# Tuning a minibinder against a CHCH domain-containing protein

Our target is a CHCH domain-containing protein from Sarcocystidae.

Target sequence: MASVFEARSSFHDLEQCARVAGPQRWEADCHSARQRALQAAADVMTRECGAYGDAFFQCYRHGFRLEGCQGEKSTMQLLRCQQKVSDRVVSL

Starting binder: MSILDQAFAFIDELTQQGFSPEEKLKALVEKIREIAGEDISREEFRVAIYAVVLSKEIRKIAERSR

A model of the two together, with the target as the first chain:
Amino acid sequence: MASVFEARSSFHDLEQCARVAGPQRWEADCHSARQRALQAAADVMTRECGAYGDAFFQCYRHGFRLEGCQGEKSTMQLLRCQQKVSDRVVSL
Amino acid sequence: MSILDQAFAFIDELTQQGFSPEEKLKALVEKIREIAGEDISREEFRVAIYAVVLSKEIRKIAERSR
């Protein structure tokens, strides 16, 4: 399970891979680095935003309630939490 | 192609089209229902919805790599 430090390191690695590969090669050459960064950030988000995500998943599993759970408040809480993690992991 | 690979590709396309995070999340949930229904695990679902916010940052990295 990745820490904030490990997630920041993985995004740094992705940026370096993209710089070396260039715009024509980066999608092919940096796929693994991209997947590692996404997974590491997801580990942090699960720790910090997991309750919001779990509530959203429960609504997904119950179909009809998904429309209700896509309400402005619950969606904004989830996305706001994710944005805070993204800012900590990617910024700097 | 895995559920996650399909979800990431879909989110990336919407990000390129300028969709907001809320629009991407709503569209992603409908896409996941179409491709996986109830077959998606809790862990897979979490990773997919977390990518909604991260996709723009990944695009910025690609743009800066010129």

Every structure and binding effect here is a computed prediction, and nothing has been measured.

## Step 1: V29A

We begin with V29A in the binder's second helix, and predicted affinity hardly moves. Valine lies against the target's F56 and Y60; alanine keeps F56 and trades Y60 for F64. This aromatic patch seems to accommodate either small nonpolar residue. The starting design remains our template, the best so far.

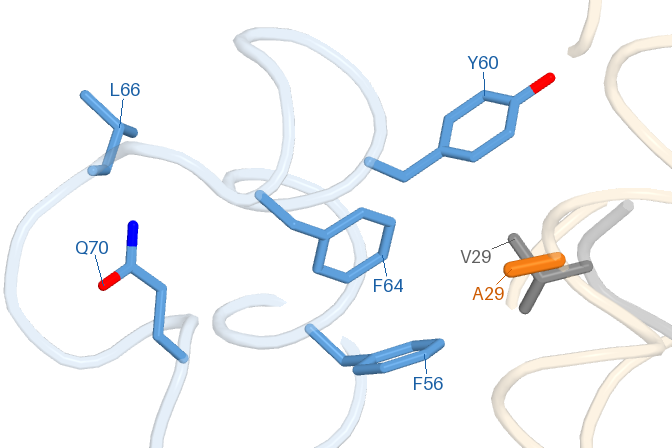
V29A beside target F56, Y60 and F64, with the old side chain gray, the new one orange and target residues blue. Dashes in these pictures mark polar contacts in a single prediction; only those that persist from model to model count as bonds in the text.

## Step 2: V47I

Next comes V47I, in the binder's third helix, which leaves the modelled interaction about as strong. Valine rests on target A42, while isoleucine, despite its extra carbon, only grazes A42 and Q39. We keep valine.

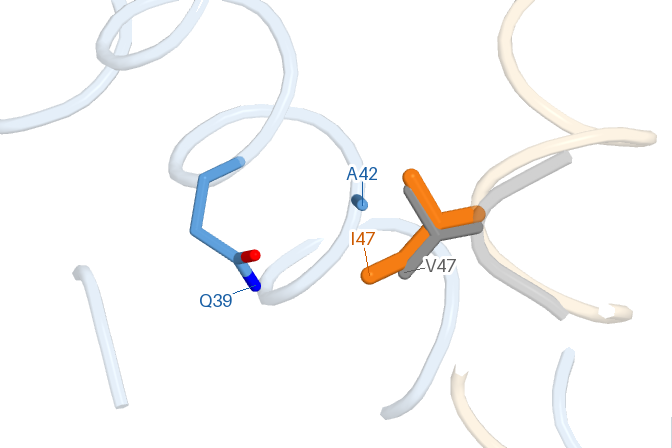
V47I with target Q39 and A42.

## Step 3: R33Q

With R33Q in helix 2, we get a comparable predicted binder. Arginine leans on target Y60, and glutamine hydrogen-bonds to it instead. The positive charge appears dispensable here, but the template stands.

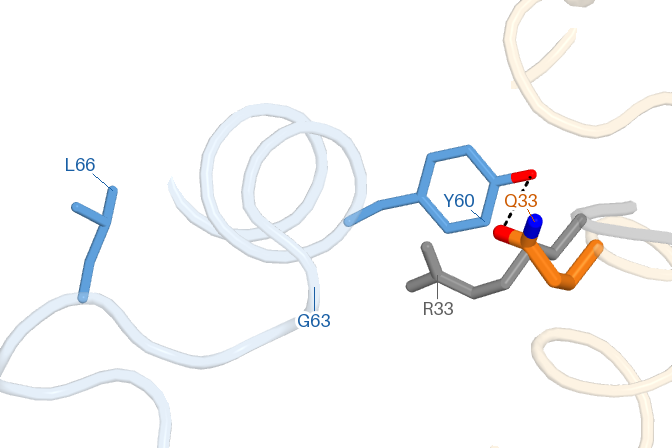
R33Q near target Y60, G63 and L66.

## Step 4: S65N and R66Q

Now we make S65N and R66Q at the binder's C-terminus, and predicted affinity increases. Serine touches target A18; asparagine keeps that contact, reaches R19 and uses its amide to hydrogen-bond with E15. Next door, glutamine settles against target P23, which arginine only brushes. Either mutation could be responsible, and both enter the new template.

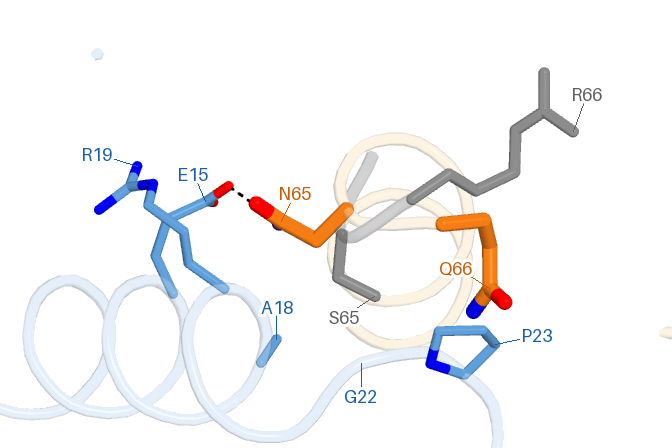
S65N and R66Q with target E15, A18, R19 and P23.

## Step 5: R33M and Y50Q

Pair R33M in helix 2 with Y50Q in helix 3, and the modelled interaction gets much weaker. Methionine sits more snugly against target Y60 and F64 than arginine does. Tyrosine, however, spans target A42, M45, T46 and Q82, and glutamine loses Q82, although it hydrogen-bonds to T46 and the A42 backbone.

Those bonds may be a poor exchange for a broad aromatic ring, but we cannot separate the two mutations. Neither is kept.

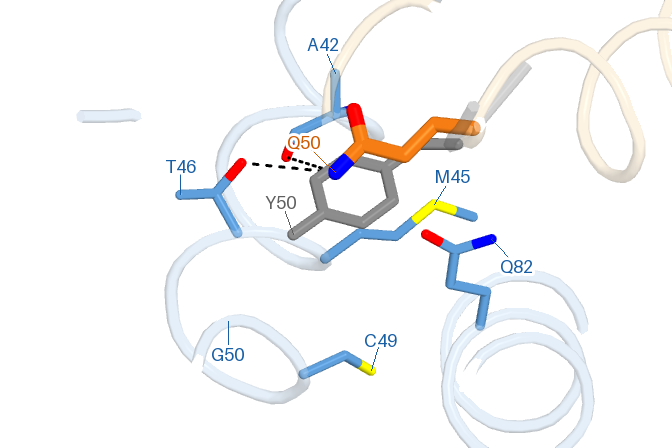
Y50Q among target A42, M45, T46 and Q82.

## Step 6: L25I and N65Y

L25I in helix 2 and N65Y in helix 3 together match the template in silico. Isoleucine retains leucine's contacts with target F56 and L79 and adds T75. Tyrosine, like asparagine, hydrogen-bonds to target E15 and touches A18 and R19. Both seem to do the existing jobs, and we leave the template alone.

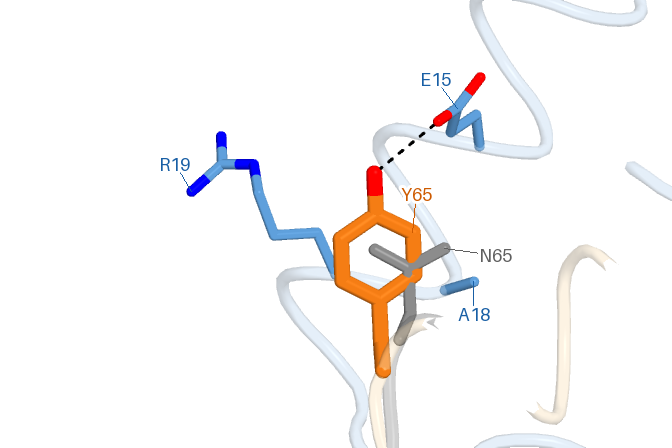
N65Y alongside target E15, A18 and R19.

## Step 7: R33W and V52M

Combining R33W in helix 2 with V52M in helix 3 gives a far poorer predicted binder. Locally, things look fine: tryptophan tightens a loose contact with target Y60, and methionine does likewise with target L79. But the binder's P21 and E22 both lose L79. Perhaps the added bulk disturbs how helix 2 sits, though we cannot blame either mutation alone. We drop both.

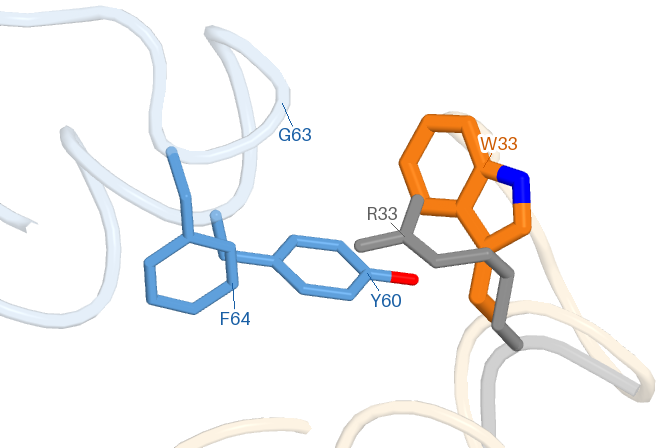
R33W near target Y60, G63 and F64.

## Step 8: I61Q

After I61Q in helix 3, the design is about as likely to bind, by the model. Isoleucine contacts target L14 and E15; glutamine hydrogen-bonds to E15 and the F11 backbone. Meanwhile, binder N65 loses target A18 and R19, and binder I58 trades target W26 for F11. Gains and losses may cancel, and isoleucine stays.

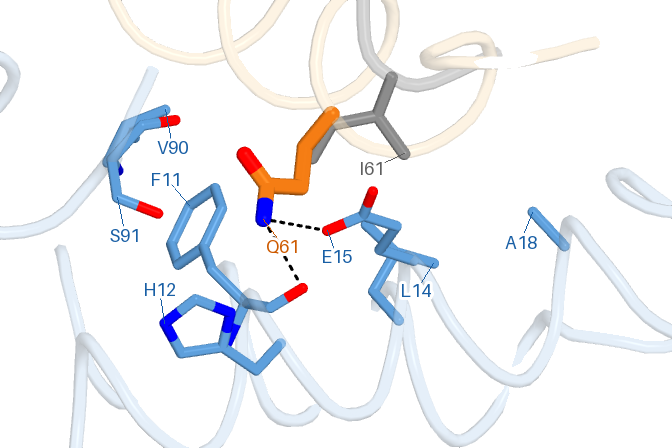
I61Q with target F11, L14 and E15.

## Step 9: P21F and I32T

Here we put P21F and I32T into helix 2, and predicted affinity decreases sharply. Phenylalanine touches target L79, as proline does, but binder L25 loses L79 and binder E22 loses target M76. Threonine, smaller and more polar than isoleucine, scarcely reaches target Y60. Either disturbance of the nonpolar packing could matter, and both mutations are discarded.

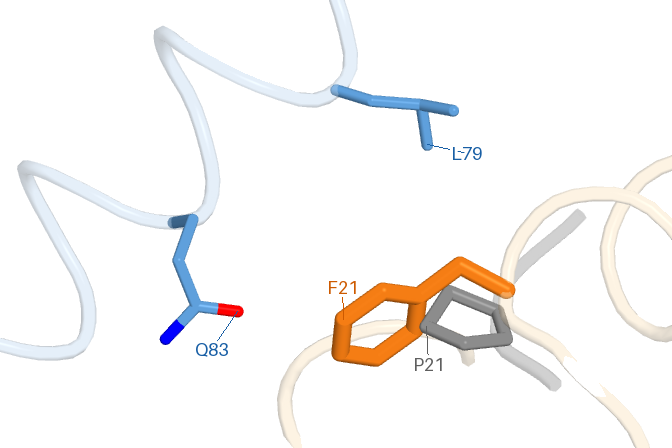
P21F beside target L79 and Q83.

## Step 10: Y50F

Y50F, in helix 3, underperforms the template in silico. We have removed just a hydroxyl. The ring still meets target A42, M45 and Q82, but its contact with T46 goes, as does the backbone hydrogen bond from binder I49 to target Q82. This suggests that the hydroxyl helps seat the helix, and tyrosine stays.

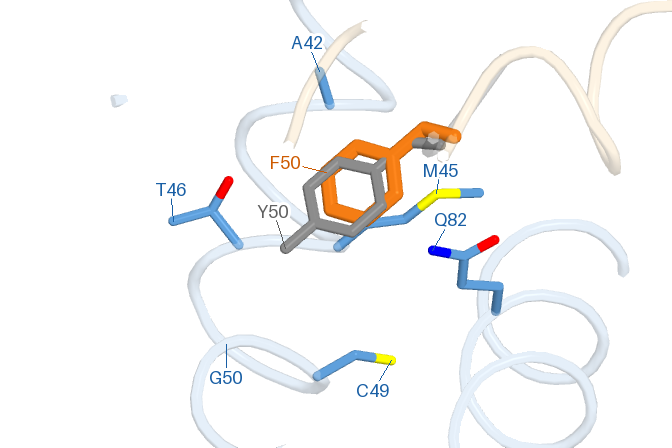
Y50F among target A42, M45, T46 and Q82.

## Step 11: V47F

With V47F in helix 3, the modelled interaction gets stronger. Valine contacts target A42, whereas phenylalanine covers both A42 and Q39. Recall that isoleucine only skims these two, so the ring's longer reach and flat face plausibly make the difference. Elsewhere, binder E38 gains a salt bridge to target R61, and binder I61 meets target F11. This becomes our template.

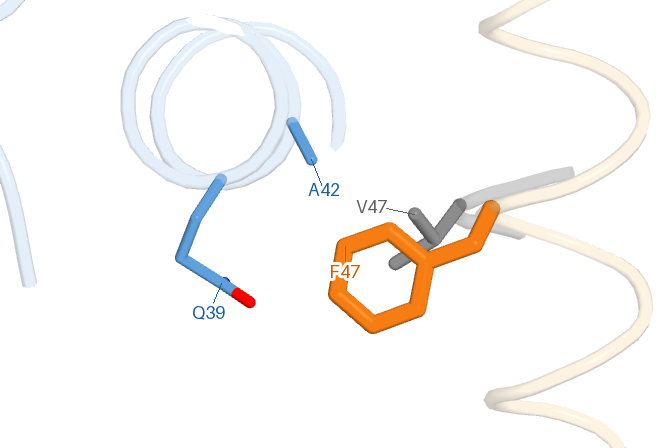
V47F with target Q39 and A42.

## Step 12: A62G

Late in helix 3, A62G leaves predicted affinity essentially unchanged. Alanine's methyl group rests on target W26; glycine hardly reaches that ring, and binder I58 loses it too. Some loosening here is apparently tolerable. We keep alanine.

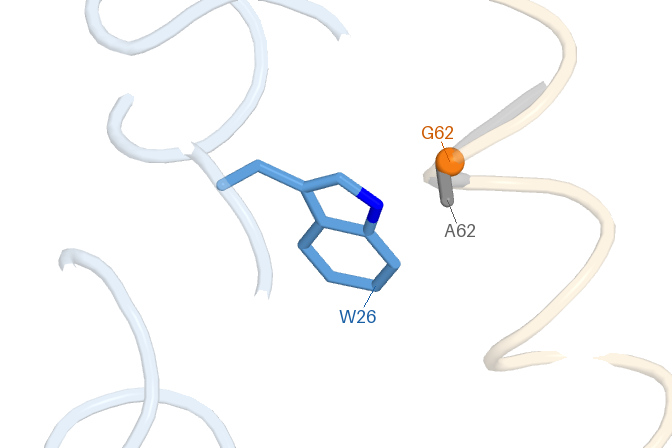
A62G next to target W26.

## Step 13: I40V and E57Q

Together, I40V in the loop before helix 3 and E57Q within that helix make the design less likely to bind, by the model. Valine engages target Y60 more closely than isoleucine does. Glutamine keeps glutamate's contact with target V90 and adds a hydrogen bond to S86.

These local contacts do not explain the decline. It may reflect losses elsewhere, as binder P21, I32 and V53 let go of target L79, Y60 and Q83, respectively. Neither mutation goes forward.

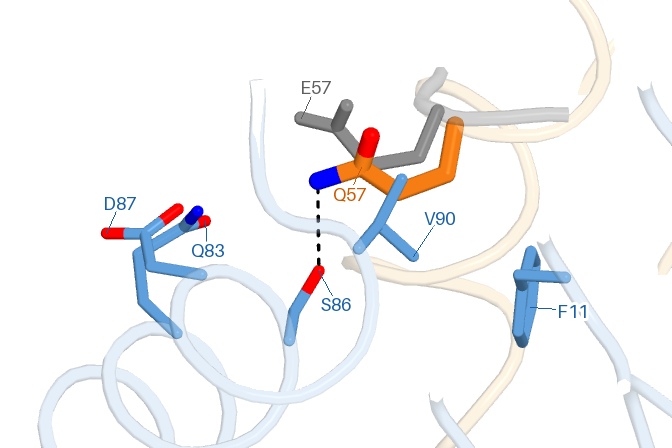
E57Q near target Q83, S86 and V90.

## Step 14: I61V and Q66N

I61V in helix 3 and Q66N at the binder's tip yield a similar predicted binder. Each side chain loses a carbon. Valine gives up target F11 but holds L14, E15 and W26, while asparagine still reaches target P23. Most of the packing survives, and the template is unchanged.

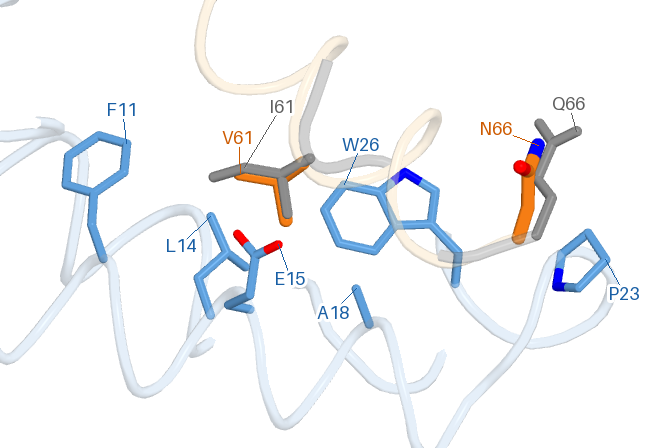
I61V and Q66N with target F11, L14, E15, P23 and W26.

## Step 15: I49V

In silico, I49V in helix 3 ties with the template. The side chain switches from target L78 to F56, while the backbone hydrogen bond to target Q82 persists. Either branched residue seems to fit, and we retain isoleucine.

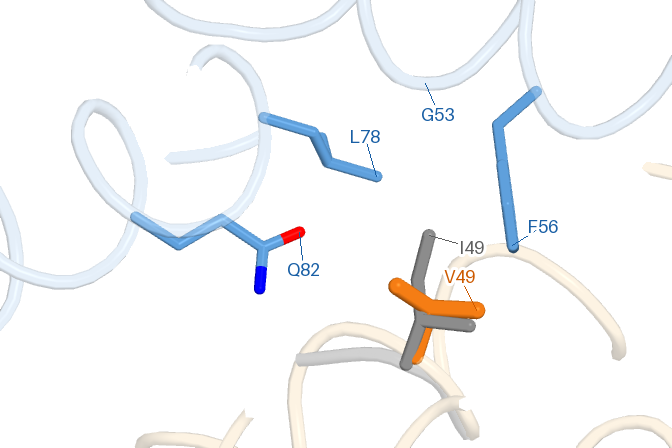
I49V among target F56, L78 and Q82.

## Step 16: R59H

R59H, also in helix 3, makes no appreciable difference to predicted affinity. Neither arginine nor histidine holds a lasting contact with the target, which probably explains why. Arginine stays.

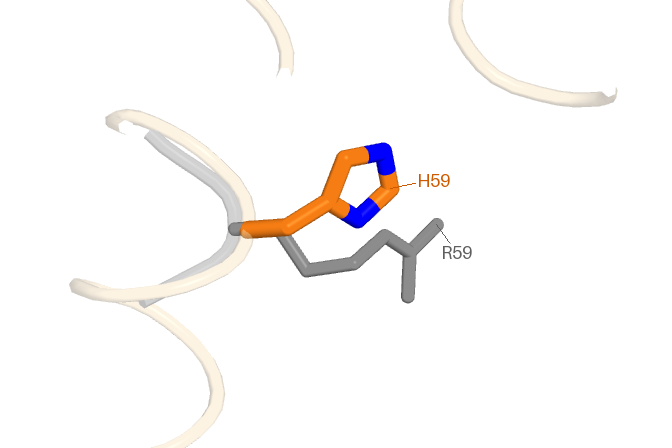
R59H, with no target residue close enough to be drawn.

## What this target wants from a binder

Our best design is the template from step 11, carrying V47F, S65N and R66Q. It is a far better predicted binder than the start, and its interface is modelled with confidence.

Final binder: MSILDQAFAFIDELTQQGFSPEEKLKALVEKIREIAGEDISREEFRFAIYAVVLSKEIRKIAERNQ

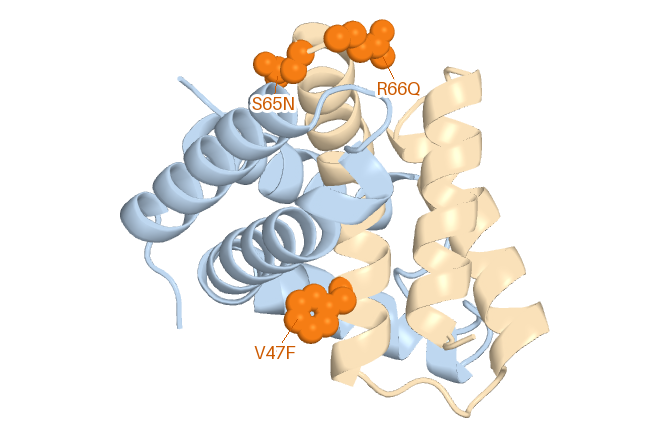
The whole final complex, with the target pale blue, the binder pale orange and the side chains changed by V47F, S65N and R66Q as orange spheres.

So what do the predictions favor? First, two aromatic residues on binder helix 3. F47 covers target Q39 and A42. Y50 lies across target A42, M45 and Q82 and, in the final model, hydrogen-bonds to T46, which a phenylalanine side chain cannot do.

Second, they favor the amide pair N65 and Q66 at the binder's end, facing target E15, A18, R19 and P23, although tyrosine at 65 and asparagine at 66 appear acceptable too.

Third, they favor preserving the nonpolar surface where binder P21, L25, V29, I32 and F45 meet the target patch around F56, Y60 and L79. Binder L54, I58 and I61 continue the packing along helix 3, while binder E38, R46 and R64 form salt bridges with target R61, D54 and E15, respectively. Several of these positions are never varied, so their importance is inferred from the structure.

The predictions argue against removing the Y50 hydroxyl, and against combinations that pull helix 2 away from target L79, a feature of every double mutation that lowers predicted affinity. And an extra hydrogen bond is no guarantee: the glutamines at binder positions 33 and 61 each bring new ones without any predicted gain.